# Side-chain swaps in an antibody Fv directed at a Nostoc DUF4351 protein

Target, a DUF4351 domain-containing protein from Nostoc (possibly a single domain of it): MRLALYQQEREQAIQQGIQQGERSVVENLLKVRFGEIDNELQAIIEPLLALSPEEFTPLLLQLSRKELIGFASINHICLNY

Starting antibody Fv: VH: EVQLVESGGGLVQPGGSLRLSCAASGFTIYFQAIHWVRQAPGKGLEWVAAIRVIGSKTYYADSVKGRFTISADTSKNTAYLQMNSLRAEDTAVYYCSRRNYGSSLDVWGQGTLVTVSS VL: DIQMTQSPSSLSASVGDRVTITCRASQDISALLAWYQQKPGKAPKLLIYSADELQSGVPSRFSGSRSGTDFTLTISSLQPEDFATYYCQQEYPFPWTFGQGTKVEIK

Modelled complex:
Amino acid sequence: MRLALYQQEREQAIQQGIQQGERSVVENLLKVRFGEIDNELQAIIEPLLALSPEEFTPLLLQLSRKELIGFASINHICLNY
Amino acid sequence: EVQLVESGGGLVQPGGSLRLSCAASGFTIYFQAIHWVRQAPGKGLEWVAAIRVIGSKTYYADSVKGRFTISADTSKNTAYLQMNSLRAEDTAVYYCSRRNYGSSLDVWGQGTLVTVSS
Amino acid sequence: DIQMTQSPSSLSASVGDRVTITCRASQDISALLAWYQQKPGKAPKLLIYSADELQSGVPSRFSGSRSGTDFTLTISSLQPEDFATYYCQQEYPFPWTFGQGTKVEIK
């Protein structure tokens, strides 16, 4: 039941994201994979949104948390405090 | 066995062209950046170019802009450096390296020598 | 462009010595600095990334630290296999830049 619930929520998030636009998809996938969006994850949303959905979707599904943060910081200075 | 292998180096006259290849195995370049770094004989390391493979975003050192073009072919898991209008100061060992987004340049090839001489 | 000034240019030390190499950035680069080791005739090898993160497979005698724009690579107990040239590199905005290198010689 826990596994089936996670899979159902992921599918619904993807479907809602497709209907609600790119930001909703990015935020929902981050939540599904990593839980709450903390300051580090919040800061990567805009760098990811600079990509098309065809580009950011594979990243969101396949890169680790550390790799996603590193990917975004290469492209944007604003990740520095 | 994560590996990068450079090829395509050689002797060329000033004004000539060469194309370097960087073949990757053990990982896909799609999720990484590929960098070229060169080292002239007896000198230090100099960053040359990079490609973020997703989105095909490219970056160049000022010394090579307009003359060099970095590209990637994900179906062959290979990056390329097209070098045109070569000059004597381009003589170096050229390394390709993987930029792991979670660390840094963590995989390097053994380099390919480019000699630009009359 | 960001200049990376490394010191010293070279040093000699005995096996077992503590060795410190410094690198100064010409402007703030956050913690976006890596250290590389290069032995003659070989490609560079990543030692430290993000100023103080030890790369997998690198001996724990290597460590990195940061104070503002000053960065330090430390080898706590120098070994014969540590004979090499060491480079720092900033990974802030492009173009990336390297320090000029520090040659470490074993007495």
């Amino acid at each position: 039941m826990r596994l089936a619930l996670y899979q159902q929520e992921r599918e619904q998030a993807i479907q809602q994201g497709i209907q609600q636009g790119e930001r909703s998809v990015v935020e929902n996938l981050l939540k599904v994979r990593f839980g709450e969006i903390d300051n580090e994850l919040q800061a990567i949303i805009e760098p990811l949104l600079a990509l098309s959905p065809e580009e950011f979707t594979p990243l969101l599904l396949q890169l680790s948390r550390k790799e996603l943060i590193g990917f975004a910081s290469i492209n944007h200075i604003c990740l520095n405090y | 066995e994560v590996q990068l292998v450079e090829s395509g180096g050689g002797l060329v006259q000033p004004g000539g062209s060469l194309r370097l290849s960087c073949a990757a195995s053990g990982f896909t370049i799609y999720f990484q950046a590929i960098h070229w770094v060169r080292q002239a004989p007896g000198k230090g390391l100099e960053w040359v170019a990079a490609i973020r493979v997703i989105g095909s975003k490219t970056y160049y050192a000022d010394s090579v802009k307009g003359r060099f073009t970095i590209s990637a072919d994900t179906s062959k898991n290979t990056a390329y450096l097209q070098m045109n209008s070569l000059r004597a100061e381009d003589t170096a060992v050229y390394y390709c390296s993987r930029r792991n987004y979670g660390s840094s340049l963590d995989v390097w090839g053994q380099g390919t020598l480019v000699t630009v001489s009359s | 462009d960001i200049q990376m000034t490394q010191s010293p240019s070279s040093l000699s030390a005995s096996v077992g010595d503590r060795v410190t190499i410094t690198c100064r950035a010409s402007q703030d680069i956050s913690a976006l600095l890596a250290w590389y080791q290069q032995k003659p005739g070989k490609a560079p090898k990543l030692l430290i990334y993000s100023a103080d993160e030890l790369q997998s497979g690198v001996p724990s005698r290597f460590s990195g630290s940061r104070s503002g724009t000053d960065f330090t690579l430390t080898i706590s107990s120098l070994q014969p296999e540590d004979f090499a040239t060491y480079y720092c590199q900033q990974e802030y905005p492009f173009p990336w830049t390297f320090g000029q290198g520090t040659k470490v010689e074993i007495k």

The site was largely helical. It included the hydrophobic target residues Pro58, Leu59, Leu63, Phe71, Ile74 and Ile77, interspersed with the charged Glu55, Lys66 and Glu67 and the polar Gln62 and Asn75. Residues are numbered sequentially along each chain, not by an antibody scheme.

All structures and binding effects were computed, not measured. Each step was built on and compared with the current lead, initially the starting design.

## 1. Heavy-chain F31N and R99V

With heavy-chain F31N and R99V, the modelled interface deteriorated. Phe31 in CDR-H1 had rested against target Pro58, Gln62 and Leu63, and Arg99 in CDR-H3 against target Ile74. Shorter side chains may have left these patches uncovered, but the variant could not be placed reliably on the target. Neither swap was kept.

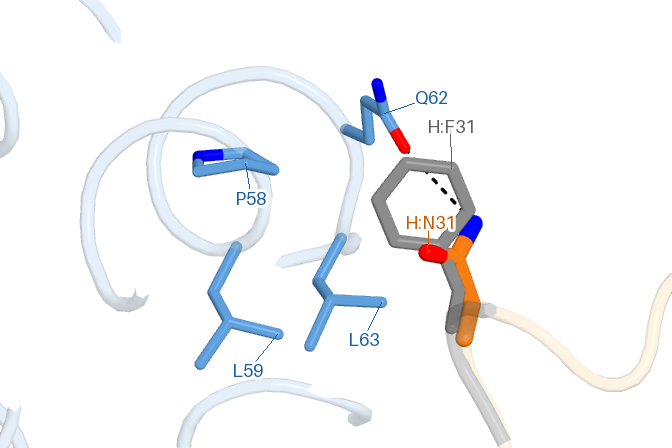
Heavy-chain F31N, with the old side chain in gray, the new one in orange, and target Pro58, Leu59, Gln62 and Leu63 in blue. Each close-up shows one of several predicted models, with close polar atoms joined by dashes; a bond that most other predictions lack is treated as absent in the text.

## 2. Heavy-chain Y59E and light-chain Y92S

Heavy-chain Y59E with light-chain Y92S left predicted affinity about the same, and the current lead stayed. Position 59 in CDR-H2 lost its hydrogen bond to target Asn75, and position 92 in CDR-L3 lost target Ile77. The pose shifted, with further losses at target Ile74 and Asn75. The contacts did not explain why this cost so little.

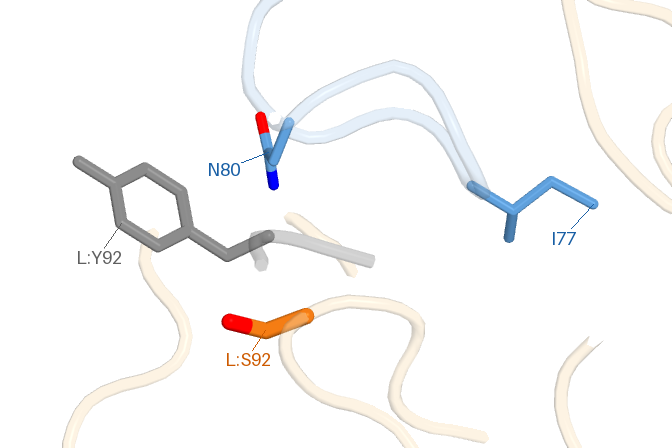
Light-chain Y92S beside target Ile77 and Asn80.

## 3. Heavy-chain Y30L and G102D, light-chain Y92M

Heavy-chain Y30L and G102D with light-chain Y92M were expected to reduce affinity and were dropped. Tyr30 had covered target Pro58, Tyr92 had covered target Ile77, and Gly102 had grazed target Lys66 and Glu67. An aspartate so near Glu67 might be repelled, although no dependable pose was available to check this.

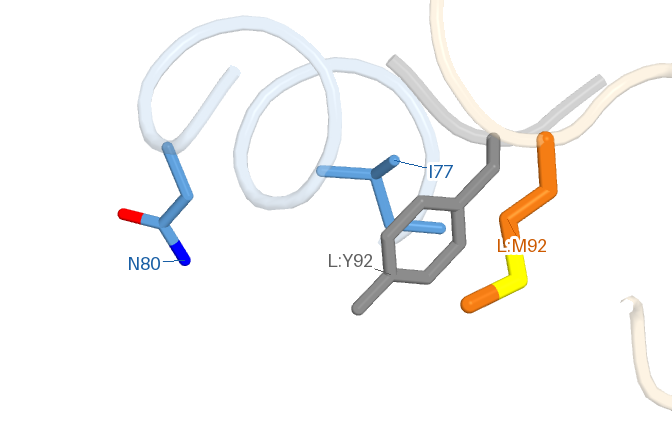
Light-chain Y92M with target Ile77 and Asn80.

## 4. Heavy-chain F31L and G102A

The modelled interface improved with heavy-chain F31L and G102A, and both were carried forward. Leu31 retained target Pro58 and Gln62 but gave up Leu63. Ala102 in CDR-H3 settled against target Lys66 and Glu67, which glycine had only brushed, and heavy-chain Gln32 gained a hydrogen bond to Glu67. The added methyl group plausibly filled a small gap, though neither swap was tested alone.

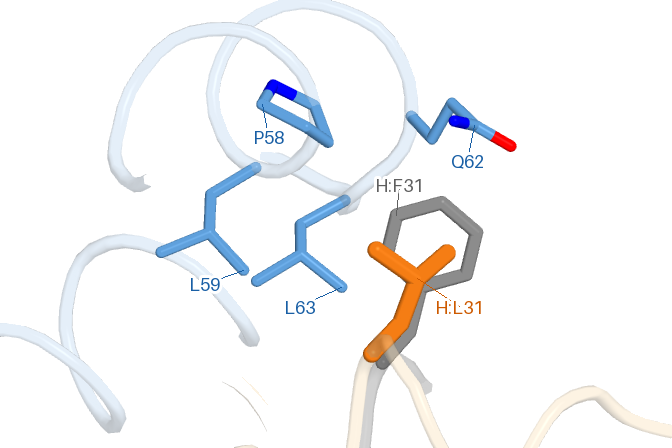
Heavy-chain F31L near target Pro58, Leu59, Gln62 and Leu63.

## 5. Heavy-chain Y101L and light-chain Y49F

Heavy-chain Y101L and light-chain Y49F made the modelled interaction weaker and were discarded. Leu101 met target Glu67 and Phe71, as the tyrosine had. At framework position 49, removing the hydroxyl removed a hydrogen bond to target Lys66, which instead formed a salt bridge with light-chain Glu53. Either that hydroxyl or the ring at 101 may have mattered.

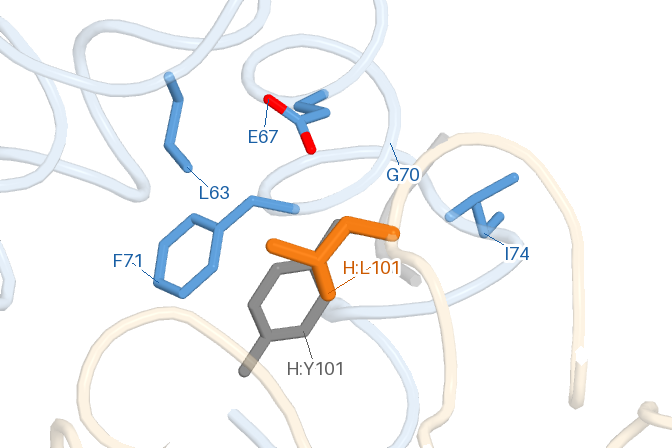
Heavy-chain Y101L among target Glu67, Gly70, Phe71 and Ile74.

## 6. Heavy-chain Q32Y and Y59T, light-chain P93G

Heavy-chain Q32Y and Y59T with light-chain P93G were expected to enhance affinity, and all entered the current lead. Tyr32 preserved the hydrogen bond to target Glu67 while adding packing against Leu63 and Glu67, a dual role suited to a hydroxyl-bearing ring. Positions 59 and 93 were peripheral before and after. Heavy-chain Leu31 and Ile54 also reached target Leu59 and Leu51, respectively, and heavy-chain Asn100 hydrogen-bonded to Glu67, so the benefit may have been distributed.

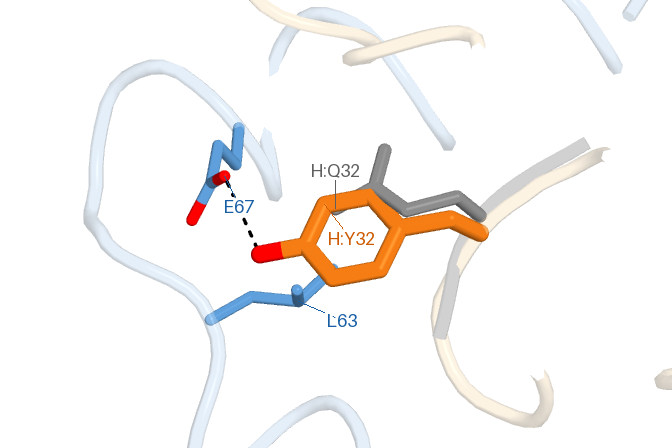
Heavy-chain Q32Y beside target Leu63 and Glu67.

## 7. Heavy-chain T28D and R99F, light-chain L32Y and E91Y

The modelled interaction got stronger with heavy-chain T28D and R99F plus light-chain L32Y and E91Y, and all were retained. Arg99 had by now only skimmed the target, and the other replaced residues had made no lasting contact. The new rings all gathered on target Ile74, with light-chain Tyr32 also covering target Ile77, while Asp28 stayed clear. Burial of these isoleucines probably contributed, but no single swap could be credited.

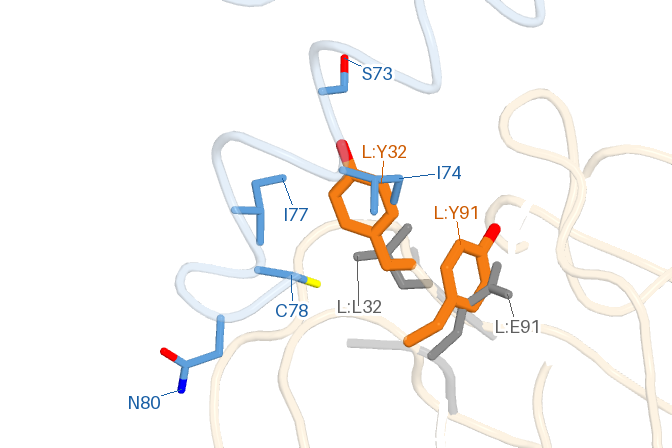
Light-chain L32Y and E91Y with target Ser73, Ile74, Ile77 and Cys78.

## 8. Heavy-chain L31F, light-chain G93N and W96T

Heavy-chain L31F with light-chain G93N and W96T was expected to hurt substantially and was rejected. Phe31 regained target Leu63, but heavy-chain Tyr32 lost its packing against Leu63 and Glu67, and heavy-chain Ile54 lost target Leu51. Asn93 only brushed target Ile77 and Cys78. The larger Phe31 may have crowded its neighbor, or Trp96, despite lacking steady contact with the target, may have supported the loops.

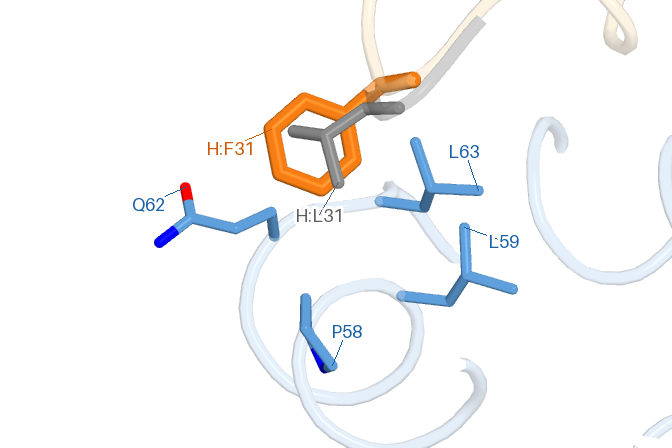
Heavy-chain L31F near target Pro58, Leu59, Gln62 and Leu63.

## 9. Heavy-chain L31S and G55P, light-chain Y92R

After heavy-chain L31S and G55P with light-chain Y92R, the modelled interface deteriorated sharply, leaving the current lead in place. Ser31 traded packing against target Pro58 and Gln62 for a hydrogen bond to Gln62. Pro55 met target Leu51 but lost the backbone hydrogen bond to target Glu55, consistent with proline's missing amide hydrogen. Arg92 merely grazed target Ile77. New hydrogen bonds from heavy-chain Asp28 and Tyr30 apparently could not compensate.

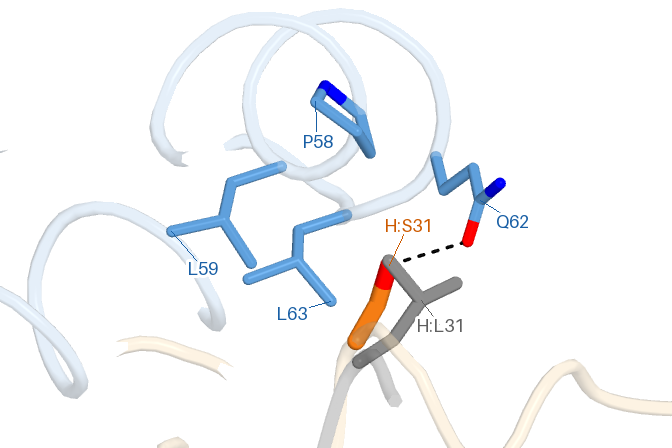
Heavy-chain L31S with target Pro58, Leu59, Gln62 and Leu63.

## 10. Heavy-chain L31R, V53A, T58N and F99M

Heavy-chain L31R, V53A, T58N and F99M made the modelled interaction much weaker and were not kept. Arg31 hydrogen-bonded to target Gln62, but both it and heavy-chain Tyr30 left target Pro58. Met99 stayed on target Ile74 while light-chain Tyr32 lost it, and heavy-chain Asn100 lost its bond to target Glu67. Positions 53 and 58 remained marginal. The pattern suggested loosening across several loops.

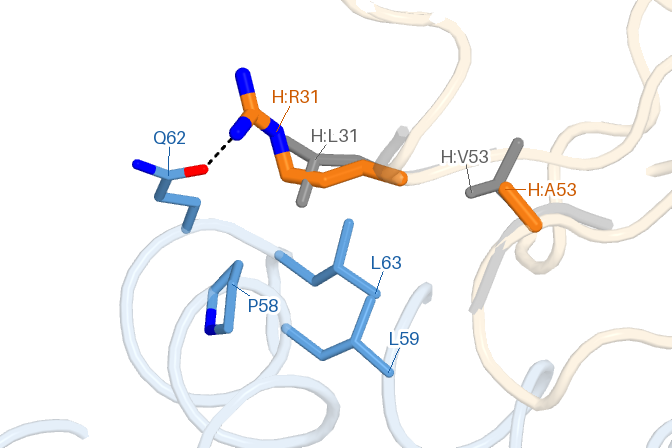
Heavy-chain L31R and V53A with target Pro58, Leu59, Gln62 and Leu63.

## 11. Heavy-chain T58I and light-chain F94Y

Predicted affinity was essentially unchanged by heavy-chain T58I and light-chain F94Y, which were not adopted. Position 58 stayed off the target, and Tyr94 lay against target Cys78 and Tyr81 just as phenylalanine had. The extra hydroxyl seemed to add little.

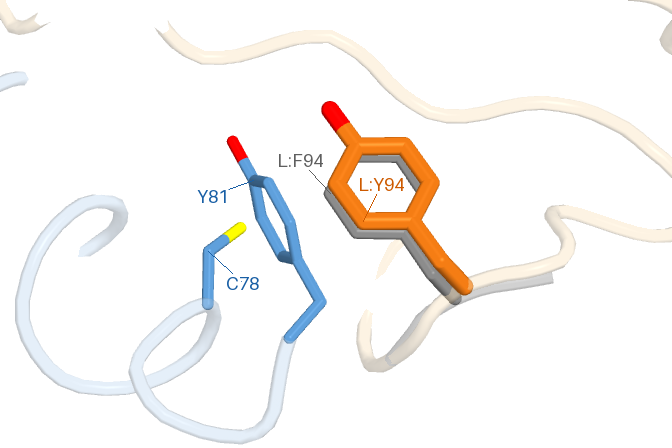
Light-chain F94Y beside target Cys78 and Tyr81.

## 12. Heavy-chain N100D and light-chain Y32L

Heavy-chain N100D and light-chain Y32L were expected to hurt and were set aside. Asn100 had leaned against target Glu67 and hydrogen-bonded to it, whereas aspartate put a like charge beside it. Leu32 held target Ile74 but no longer reached Ile77. Repulsion and reduced coverage were both plausible causes.

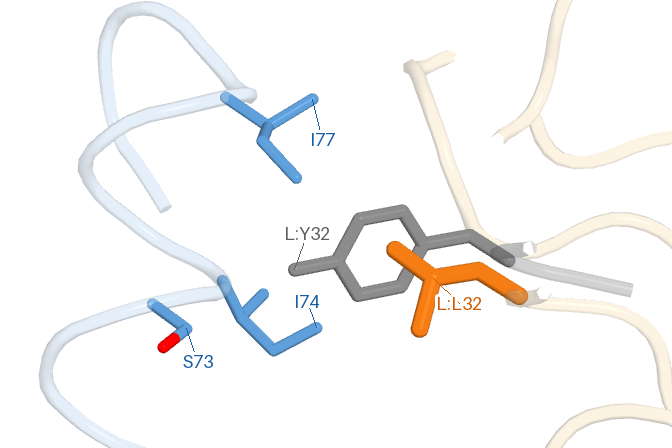
Light-chain Y32L near target Ser73, Ile74 and Ile77.

## 13. Heavy-chain R52Y, I54W and N100R

Heavy-chain R52Y, I54W and N100R were expected to reduce affinity greatly and were dropped. Arg52 had lain against target Phe71 and Tyr81 while hydrogen-bonding to Asn75. Ile54 had fitted among target Leu51, Glu55 and Leu59, and Asn100 had engaged target Glu67. Bulkier replacements may not have fitted, but no reliable pose emerged to show this.

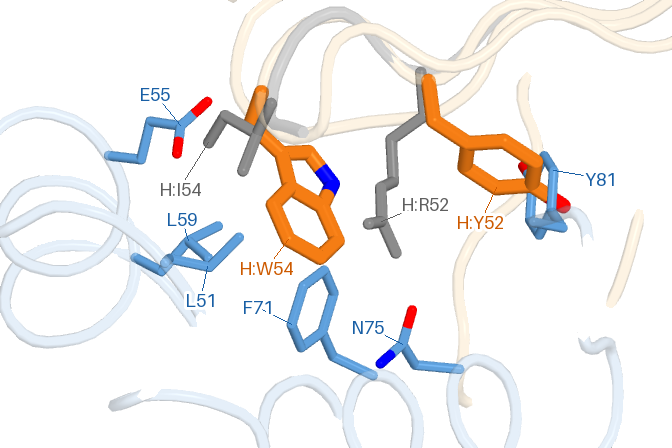
Heavy-chain I54W and R52Y, laid onto the earlier design's pose, with target Leu51, Glu55, Leu59, Phe71, Asn75 and Tyr81.

## 14. Heavy-chain L31I and Y101V

The modelled interface deteriorated markedly with heavy-chain L31I and Y101V, and neither was retained. The contacts did not explain this: both positions kept their partners, with Ile31 adding target Leu59 and Leu63 and Val101 adding target Ile74. Beta-branching may have strained the loops, or the ring at 101 may have mattered, as step 5 also suggested.

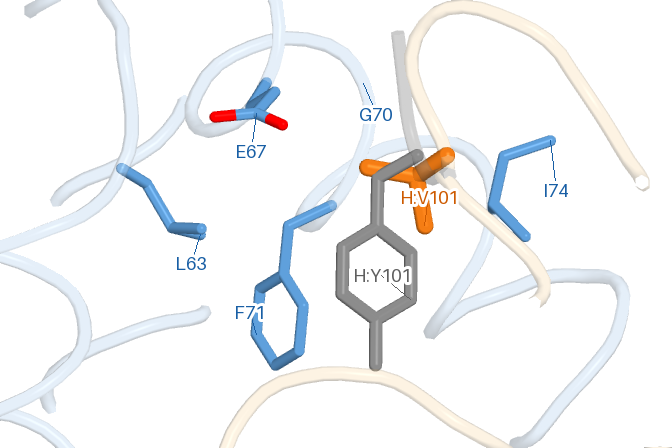
Heavy-chain Y101V among target Glu67, Gly70, Phe71 and Ile74.

## 15. Heavy-chain T58I, T59Y and S104A, light-chain F94Y

Heavy-chain T58I, T59Y and S104A with light-chain F94Y left the modelled interaction about as strong, so the current lead stood. Positions 58 and 104 remained away from the target, and position 59 exchanged a glancing contact with target Tyr81 for one with Cys78. Tyr94 kept its packing and added a backbone hydrogen bond to target Tyr81, without evident net benefit.

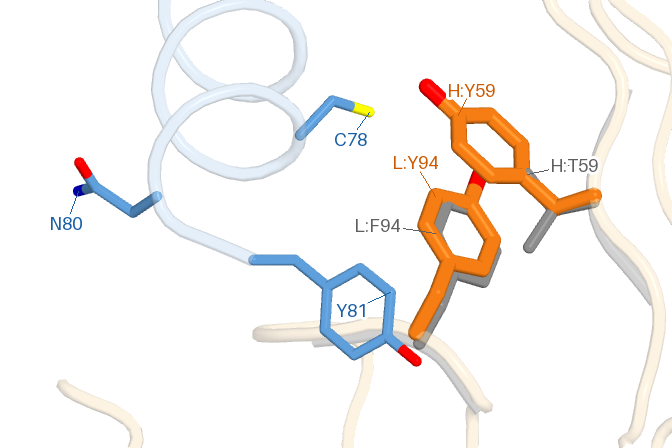
Light-chain F94Y and heavy-chain T59Y with target Cys78, Asn80 and Tyr81.

## 16. Heavy-chain R52L, V53R and Y101I, light-chain F94W

Heavy-chain R52L, V53R and Y101I with light-chain F94W were expected to hurt severely and were rejected. Leucine could not supply Arg52's hydrogen bond to target Asn75, and isoleucine lacked the flat ring that had covered target Glu67, Gly70 and Phe71. The other swaps added bulk near target Glu55, Cys78 and Tyr81. With the variant's placement uncertain, any of these could have been responsible.

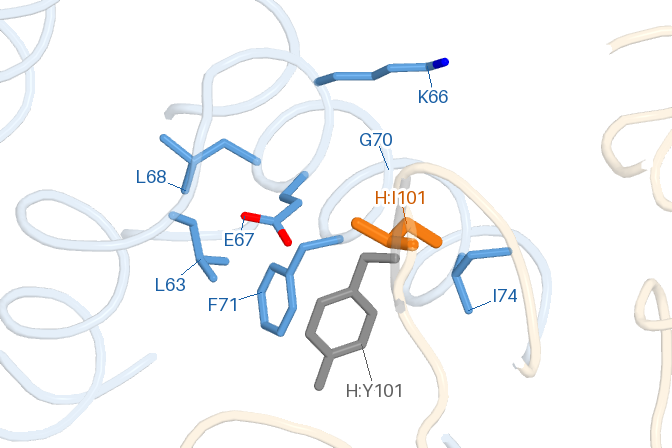
Heavy-chain Y101I, laid onto the earlier design's pose, with target Glu67, Gly70, Phe71 and Ile74.

## 17. Heavy-chain L31P and light-chain F94Y

With heavy-chain L31P and light-chain F94Y, the modelled interaction got far weaker, and the pair was discarded. Pro31 exchanged target Pro58 for Leu63, and Tyr94 lost target Tyr81. CDR-H2 also lost packing against target Leu51 and Phe71 and its backbone bond to Glu55. Since F94Y was tolerated in steps 11 and 15, proline was the likelier cause, perhaps by distorting CDR-H1.

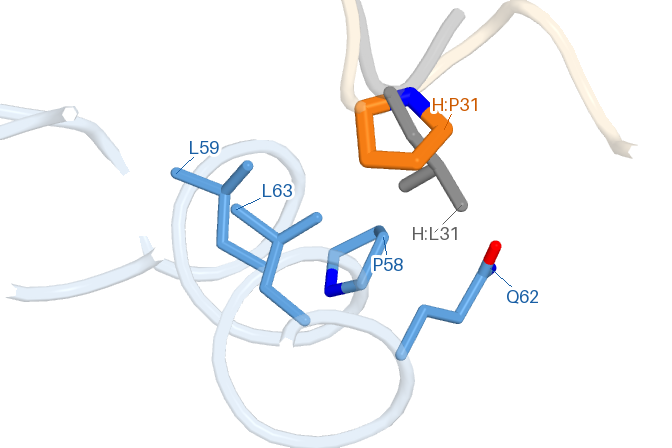
Heavy-chain L31P near target Pro58, Leu59, Gln62 and Leu63.

## 18. Heavy-chain R52W, I54V and F99K, light-chain F94L

Heavy-chain R52W, I54V and F99K with light-chain F94L were expected to reduce affinity sharply and were not kept. The swaps removed the arginine bonded to target Asn75, trimmed side chains that had met target Leu59 and Cys78, and put a charge where a ring had covered target Ile74. Each was a plausible liability, but the pose was too uncertain to distinguish them.

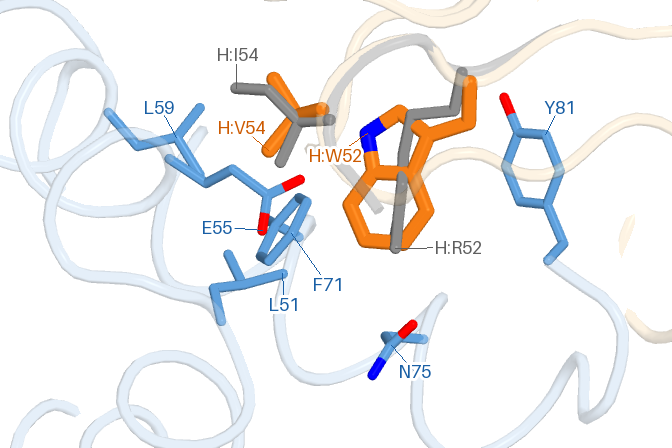
Heavy-chain R52W and I54V, laid onto the earlier design's pose, with target Leu51, Glu55, Leu59, Phe71, Asn75 and Tyr81.

## The best design and what the predictions favor

The step 7 design was best overall, with a confidently modelled interface far better than the starting one. It carried heavy-chain T28D, F31L, Q32Y, Y59T, R99F and G102A, and light-chain L32Y, E91Y and P93G.

Final design: VH: EVQLVESGGGLVQPGGSLRLSCAASGFDIYLYAIHWVRQAPGKGLEWVAAIRVIGSKTTYADSVKGRFTISADTSKNTAYLQMNSLRAEDTAVYYCSRFNYASSLDVWGQGTLVTVSS VL: DIQMTQSPSSLSASVGDRVTITCRASQDISAYLAWYQQKPGKAPKLLIYSADELQSGVPSRFSGSRSGTDFTLTISSLQPEDFATYYCQQYYGFPWTFGQGTKVEIK

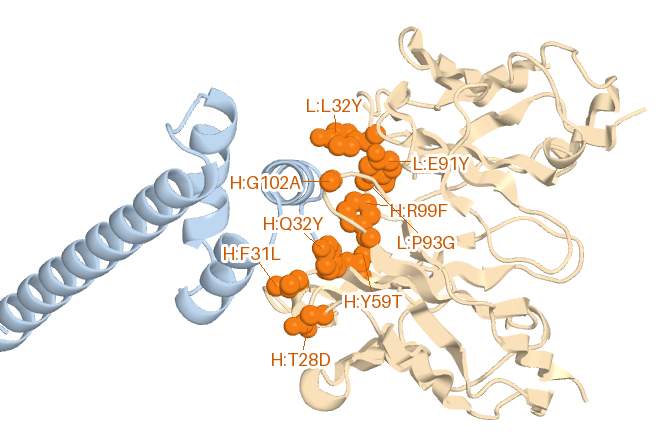
The final complex, with the target in pale blue, the binder in pale orange and side chains that differ from the start as orange spheres.

Because swaps always came in groups, individual preferences remain inferences. The predictions favor aromatic cover for target Ile74 and Ile77, from heavy-chain Phe99 and light-chain Tyr32, Tyr91 and Tyr92. Around target Lys66 and Glu67, they favor neutral hydrogen-bonding groups (heavy-chain Tyr32 and Asn100, light-chain Tyr49) and a small heavy-chain Ala102, with heavy-chain Tyr101 lying across target Gly70 and Phe71.

Elsewhere in the heavy chain, they favor Tyr30 and Leu31 over target Pro58, Arg52 bonded to target Asn75, an aliphatic Ile54 against target Leu51 and Leu59, and the Gly55 backbone free to bond with target Glu55. Heavy-chain positions 58 and 59 appear more tolerant, and light-chain 94 accepts phenylalanine or tyrosine.

The predictions disfavor acidic side chains beside target Glu67, proline or polar residues at heavy-chain 31, aliphatic replacements for heavy-chain Tyr101, and loss of heavy-chain Arg52.